# Tuning a nanobody against a Panacea domain protein

The target, an archaeal antitoxin SocA-like Panacea domain-containing protein: MYEKDIVAYLLRECGGLHPFHISRIVALLDMKYLEEKGKKLTEVDYQKTPYGFYSNKIPEILNELPVEKVEEEGYKYLKLKDDANLKIELPKEIEEKINELLDEICELSDEELNKRIIQSKYYQML

The starting binder, a 114-residue nanobody: QVQLVESGGGLVQVGGSLRLSCVVSGSVFRLIIMGWYRQAPGKRREMVADIIGDVLILYAGSVKGRFTISRDNAKKTSYLQMNNVKPEDTGVYYCRLELGRDYWGQGTQVTVSS

The site spans helices (including target Pro19, Phe20 and Pro59), strands (including Lys69, Glu71 and Lys76) and loops (including His18, Tyr51 and Tyr54). Numbering runs sequentially along each chain, without an antibody scheme. All structures and outcomes here are computed rather than measured. Each candidate is built from the baseline, the best design so far, and compared with it.

## 1. I52V+G53D+E98D

In the binder's CDR2 loop, Ile52 rests on target Pro59, and Gly53 grazes Tyr54 and Pro59. In CDR3, Glu98 hydrogen-bonds to target His18 and forms a salt bridge with Lys76. Say we make all three mutations: gain, loss or no real change in predicted binding?

A loss. The model finds no reliable pose, so we cannot single out a cause.

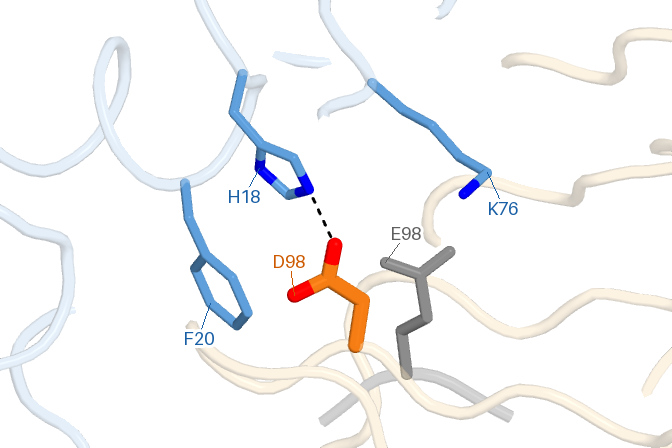
E98D near target His18, Phe20 and Lys76, with the old side chain gray, the new one orange and target residues blue. Only one of the repeated predictions is pictured each time, with dashes for its possible hydrogen bonds; the text goes by what most predictions agree on, which may be fewer bonds.

## 2. Y103R

CDR3's Tyr103 hydrogen-bonds to target Tyr51. Suppose we swap in arginine: is that a predicted upgrade?

No, a downgrade, with no dependable pose. Arginine can also donate hydrogen bonds, but its flexible, charged chain may be a poor substitute for a rigid phenol here.

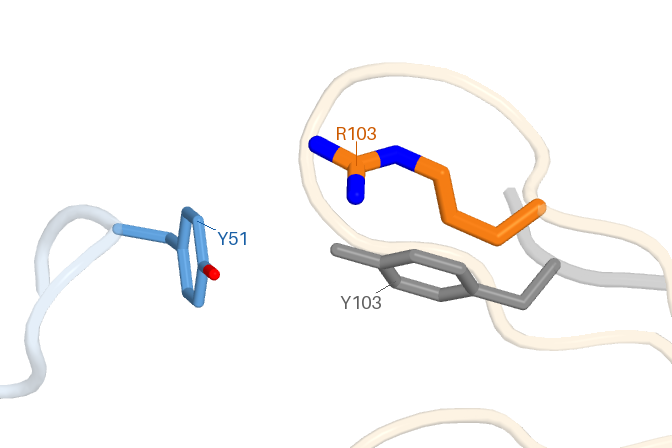
Y103R beside target Tyr51.

## 3. R30D

CDR1's Arg30 lies against target Tyr54. Does aspartate make a better or a worse binder in the model?

A worse one, whose placement is uncertain. Aspartate is shorter and oppositely charged, and this baseline may rely on arginine's reach to the ring.

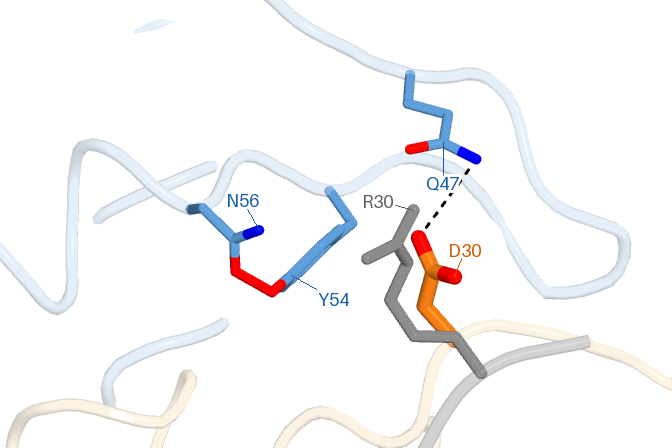
R30D near target Gln47, Tyr54 and Asn56.

## 4. D50P+I52L+G53N

CDR2's Asp50 pairs with target Lys76, while binder Ile52 sits on target Pro59 and binder Gly53 only skims the surface. Does predicted binding improve over the baseline?

No, it declines, and no convincing pose emerges. Proline removes a charge and constrains the backbone, but either companion mutation could also contribute.

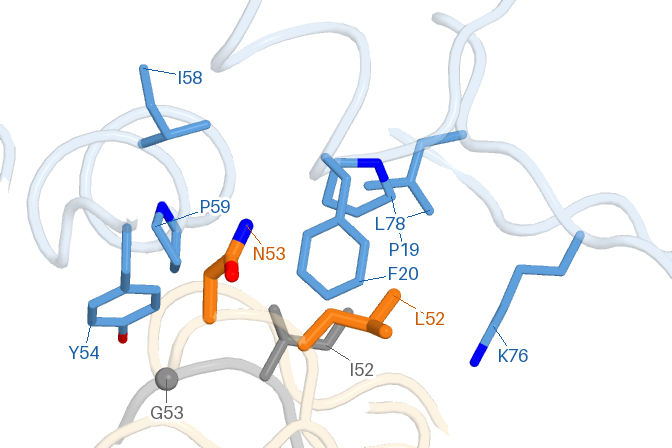
I52L and G53N, laid onto the baseline pose, near target Pro19, Phe20, Tyr54 and Pro59.

## 5. I33D+L58Y+R101Y

CDR1's Ile33 contacts target Phe20, CDR2's Leu58 brushes target Lys69 and Leu78, and CDR3's Arg101 leans on target Tyr51. Is this candidate predicted to strengthen or weaken binding?

To weaken it, leaving no trustworthy pose. A carboxylate against nonpolar Phe20 is a plausible cost, though it is not tested alone.

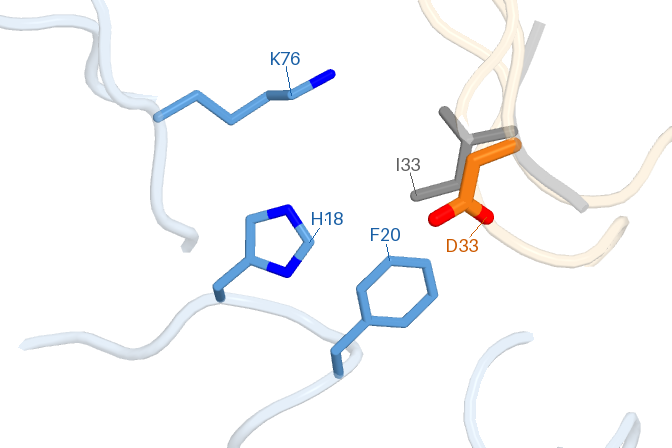
I33D, laid onto the baseline pose, near target His18, Phe20 and Lys76.

## 6. G100R

CDR3's Gly100 just reaches target Phe20. Rank the arginine candidate against the baseline: which is predicted to bind more strongly?

The baseline. The candidate has no settled pose; perhaps a long, charged side chain is awkward beside this ring.

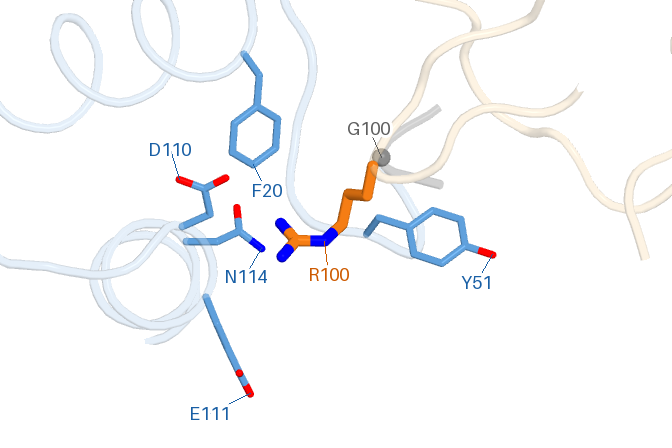
G100R near target Phe20, Tyr51 and Asp110.

## 7. D50L+L58Y+L99F

Binder Asp50 bridges to target Lys76, binder Leu58 grazes target Lys69 and Leu78, and CDR3's Leu99 rests on target Tyr51. Say we replace them all: gain, loss or no real change in predicted binding?

A loss, without a reliable pose. Leucine cannot pair with lysine as aspartate does, which may be part of the reason.

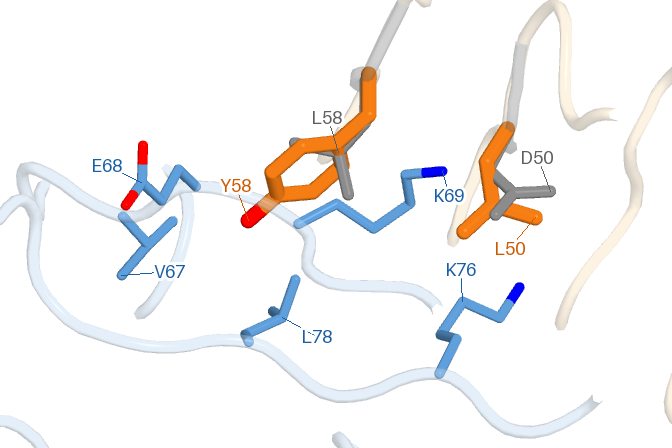
L58Y and D50L, laid onto the baseline pose, near target Lys69, Lys76 and Leu78.

## 8. L58A+E98Q+G100F

Binder Leu58 and Gly100 touch the target only lightly, whereas binder Glu98 engages target His18 and Lys76. Suppose we swap in this trio: is it a predicted upgrade?

No, a downgrade, and the model cannot place it securely. Glutamine keeps glutamate's shape without its charge, a possible cost that the other mutations obscure.

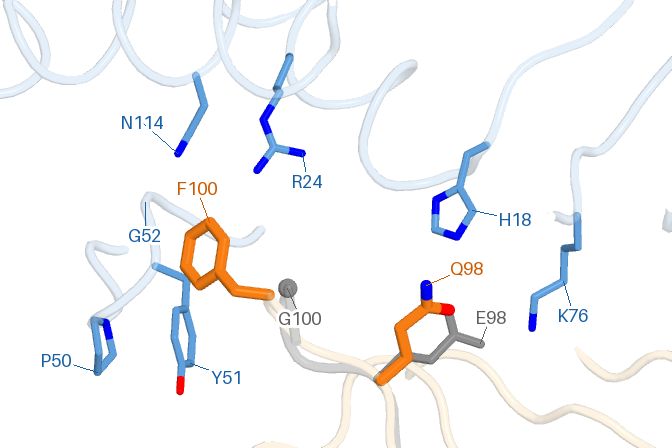
G100F and E98Q, laid onto the baseline pose, near target His18, Tyr51 and Lys76.

## 9. V55Y+L56H+R101M

CDR2's Val55 covers target Pro59 and Glu60, and its neighbor Leu56 meets target Leu62 and Asn63. Binder Arg101 contacts target Tyr51. Do these mutations give a better or a worse predicted binder?

A worse one, with no dependable pose. The new rings may fit the helix less well than aliphatic side chains do, but the mutations cannot be separated.

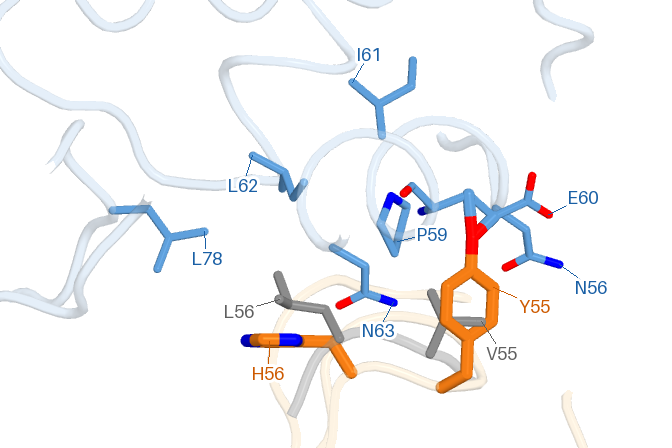
L56H and V55Y near target Pro59, Glu60, Leu62 and Asn63.

## 10. L56W

Binder Leu56 nestles against target Leu62 and Asn63. With tryptophan there, does predicted binding improve?

No, it declines, and the pose becomes uncertain. Both residues are hydrophobic, so size or shape is the likelier problem.

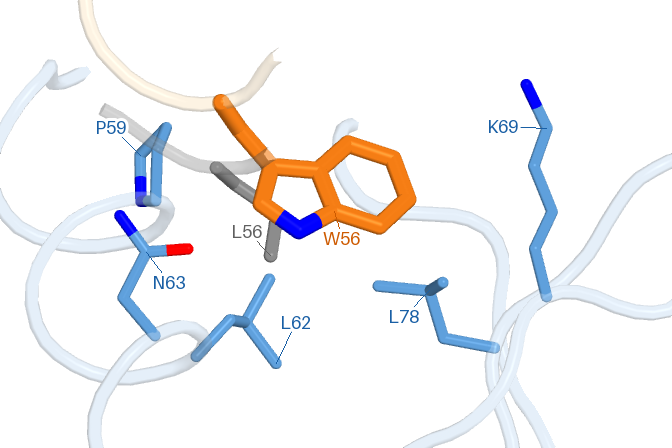
L56W near target Pro59, Leu62 and Asn63.

## 11. D54G+L58F+R101P

CDR2's Asp54 has no consistent target contact. Binder Leu58 brushes target Lys69 and Leu78, and binder Arg101 lies on target Tyr51. Is this candidate predicted to strengthen or weaken binding?

To strengthen it, so all three mutations enter the baseline. Binder Phe58 spreads over target Val67, Glu68, Lys69 and Leu78, binder Pro101 keeps the contact with target Tyr51, and binder Gly54 makes no steady contact.

Elsewhere, the binder's framework Tyr37 and CDR3 Arg96 both reach target Glu71, and binder Ile52 gains target Pro19, while binder Phe29 loses target Pro50. A broad ring covering the strand surface is an attractive explanation, but the credit belongs to the set.

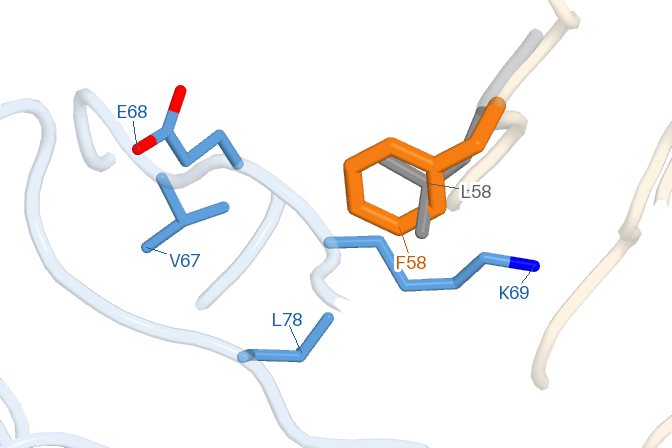
L58F against target Val67, Glu68, Lys69 and Leu78.

## 12. F58L+E98W+P101Y

Binder Phe58 covers the target strand surface, and binder Pro101 meets target Tyr51. Binder Glu98 engages target His18, Phe20 and Lys76. Which is predicted to bind more strongly, candidate or baseline?

The baseline, by a wide margin, and the candidate has no credible pose. Giving up both a broad ring and a salt bridge may be costly.

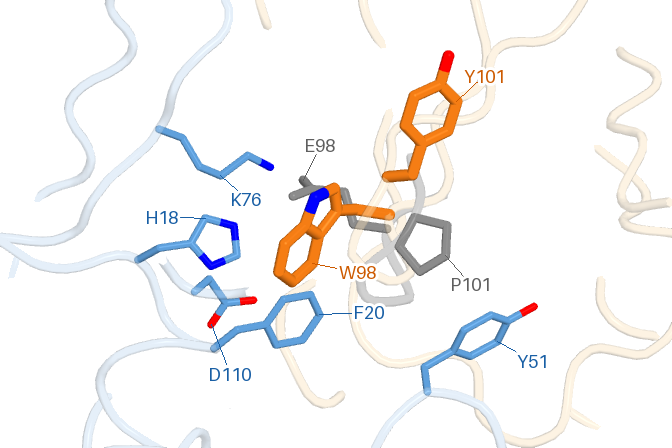
E98W and P101Y, laid onto the baseline pose, near target His18, Phe20, Tyr51 and Lys76.

## 13. D50P+G100N+Y103P

Binder Asp50 now pairs with target Lys69 and Lys76. Binder Gly100 and Tyr103 skim target Phe20 and Tyr51, respectively. Say we mutate all three: gain, loss or no real change in predicted binding?

A large loss, with no reliable pose. The missing carboxylate and the backbone constraints of proline are both suspects.

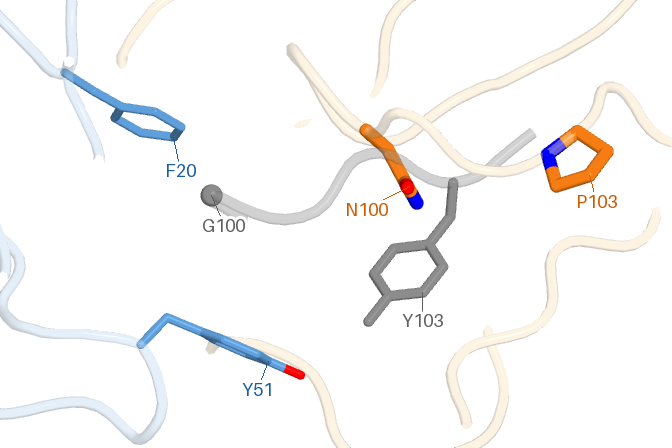
G100N and Y103P, laid onto the baseline pose, near target Phe20 and Tyr51.

## 14. F29Y+R30D+G100L

In CDR1, Phe29 rests on target Thr49 and Arg30 on target Tyr54. Binder Gly100 grazes target Phe20. Suppose we swap in this set: is it a predicted upgrade?

No, more of a wash, so the baseline stays. Binder Tyr29 meets target Pro50, binder Asp30 only brushes target Asn56, and binder Leu100 settles on target Phe20. Meanwhile binder Ile52 loses target Pro19, and binder Glu98 loses target Phe20. Gains and losses may cancel. R30D hurt alone in candidate 3, so its effect seems to depend on context.

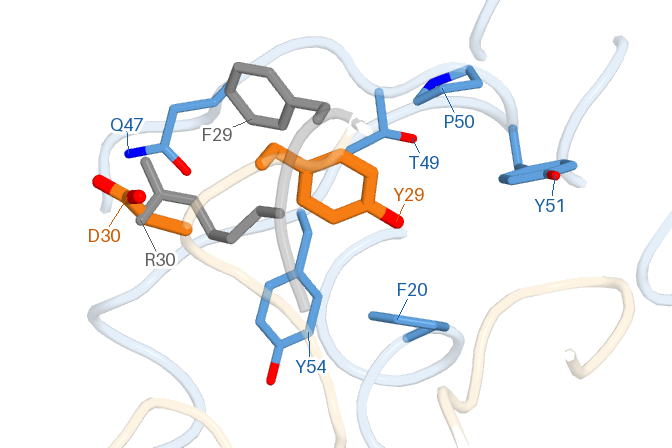
F29Y and R30D near target Thr49, Pro50 and Tyr54.

## 15. R30Y+I52V+L99P

Binder Arg30 contacts target Tyr54, binder Ile52 spans target Pro19 and Pro59, and binder Leu99 lies on target Tyr51. Does the model see a better or a worse binder?

A much worse one, which it cannot place with confidence. Valine has less reach and proline could reshape CDR3, but no cause is isolated.

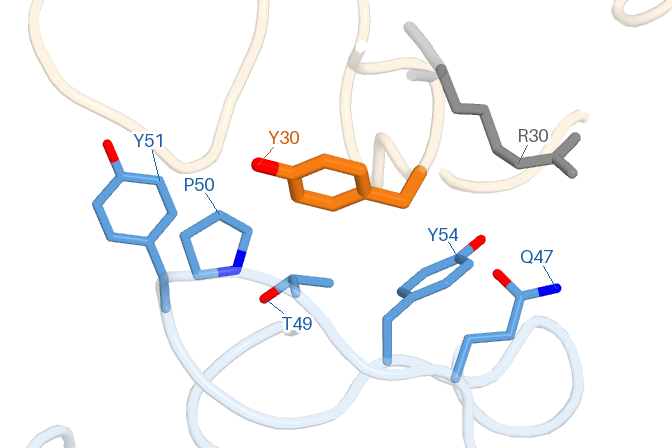
R30Y near target Gln47, Tyr51 and Tyr54.

## 16. R96L

Binder Arg96 forms a salt bridge with target Glu71 and sits close to the positive charge of target Lys76. With leucine there, does predicted binding improve?

Yes, it improves, and R96L joins the baseline. Binder Leu96 makes only slight contact with target Lys76, which now pairs with binder Asp102 in place of Asp50. Relieving the repulsion probably outweighs losing the bridge to target Glu71.

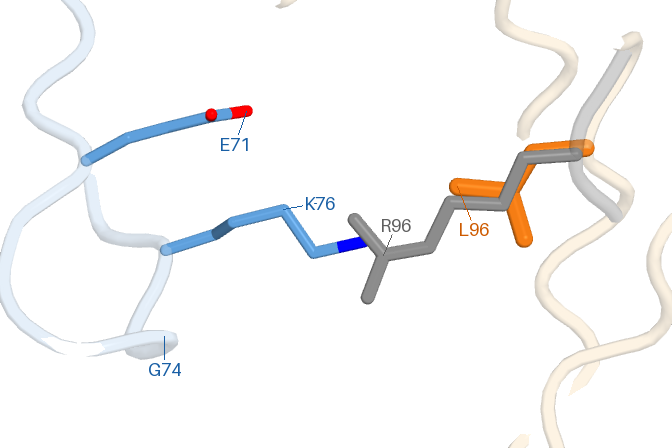
R96L near target Glu71, Gly74 and Lys76.

## 17. S27T+R30Q+E98D

CDR1's Ser27 has no lasting target contact, and binder Arg30 leans on target Tyr54. Binder Glu98 hydrogen-bonds to target His18, touches Phe20 and bridges to Lys76. Is this candidate predicted to strengthen or weaken binding?

To strengthen it, and all three mutations carry forward. Binder Asp98 keeps the bonds to target His18 and Lys76 but no longer rests on Phe20. Binder Gln30 skims target Gln47, Tyr54 and Asn56, binder Thr27 has no steady contact, and binder Phe29 trades target Tyr54 for Gln47.

These contacts do not clearly explain the gain. E98D also appeared in candidate 1, so a losing set need not condemn every member.

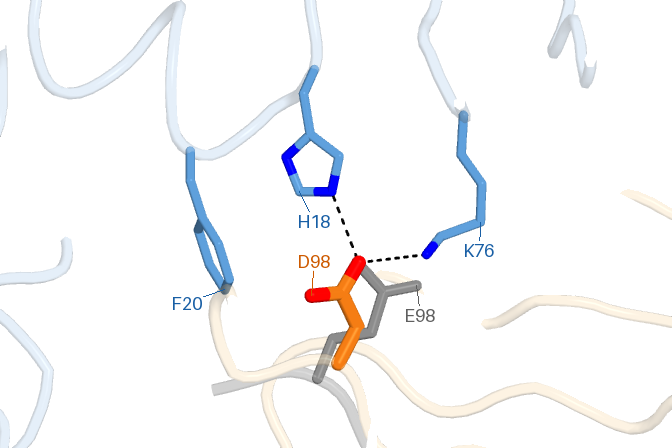
E98D near target His18, Phe20 and Lys76.

## 18. I32T+D50E+G100R

CDR1's Ile32 rests on target Phe20 and Tyr54, binder Asp50 pairs with target Lys69, and binder Gly100 grazes target Phe20. Which is predicted to bind more strongly, candidate or baseline?

The baseline, by far. Binder Glu50 keeps its salt bridge, and binder Arg100 lies against target His18 and Phe20 and bridges to Asp110. However, binder Thr32 hardly reaches target Phe20, binder Phe29 loses target Gln47, and binder Phe58 loses target Val67. Lost packing may outweigh the additions, and G100R also hurt alone in candidate 6.

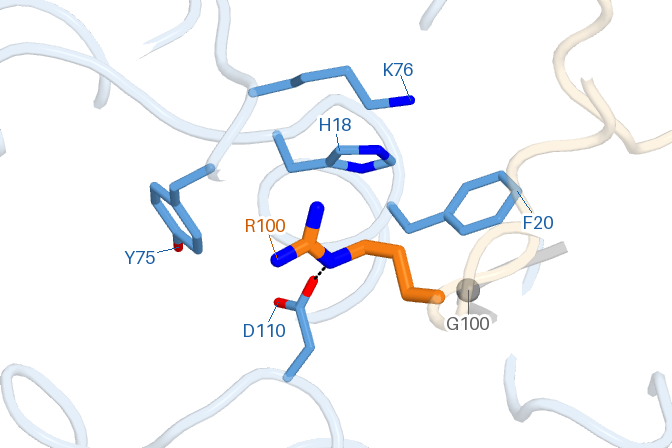
G100R near target His18, Phe20 and Asp110.

## 19. D98W

Binder Asp98 hydrogen-bonds to target His18 and pairs with Lys76. Say we put tryptophan there: gain, loss or no real change in predicted binding?

A large loss. Binder Trp98 keeps the hydrogen bond and presses against target His18, Pro19, Lys69, Lys76 and Tyr77, while binder Leu99 gains target Phe20. The salt bridge is gone, however, suggesting that a small, charged side chain is worth more here than extra contact.

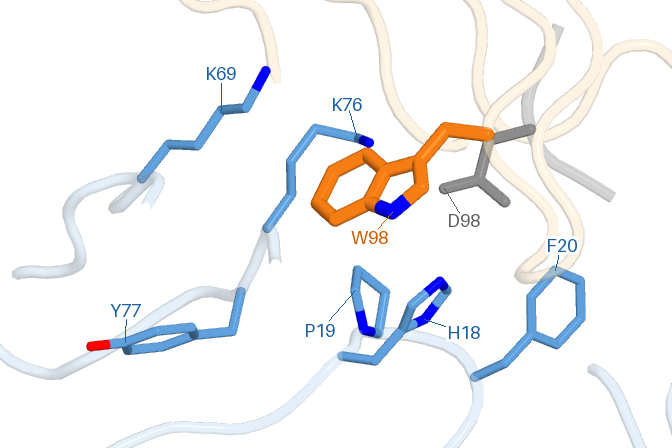
D98W among target His18, Pro19, Lys69, Lys76 and Tyr77.

## What the target wants

The best design is candidate 17: QVQLVESGGGLVQVGGSLRLSCVVSGTVFQLIIMGWYRQAPGKRREMVADIIGGVLIFYAGSVKGRFTISRDNAKKTSYLQMNNVKPEDTGVYYCLLDLGPDYWGQGTQVTVSS

It carries S27T+R30Q+D54G+L58F+R96L+E98D+R101P. It is predicted to bind far better than the start, with moderate confidence in the modelled interface.

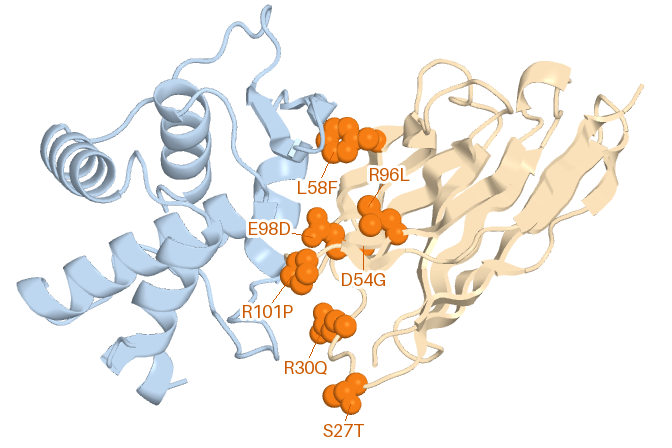
The final complex, with the target pale blue, the binder pale orange and side chains that differ from the start as orange spheres.

The predictions favor acids facing the target's lysines. Binder Asp98 and Asp102 pair with target Lys76, binder Asp50 pairs with target Lys69, and binder Asp98 also hydrogen-bonds to target His18. Single mutations give the clearest advice: keep position 98 small and acidic, and prefer neutral leucine to arginine at 96.

Around these charges, the model favors well-fitted nonpolar side chains. Binder Ile32, Ile33 and Ile52 share the patch formed by target Pro19, Phe20, Tyr54 and Pro59, while binder Val55 and Leu56 line the helix from Pro59 to Asn63. Binder Phe58 covers the strands, though it is never tested alone, and binder Phe29 rests on target Gln47 and Pro50. Binder Leu99 and Pro101 pack against target Tyr51. Tyrosines add hydrogen bonds, binder Tyr103 to target Tyr51 and binder Tyr37 to target Lys69 and Glu71.

The predictions argue against tryptophan at binder positions 56 and 98, arginine at 100 and 103 and, less directly, polar replacements at 32 and 33. On this surface, they favor matched charge and shape over simply touching more of the target.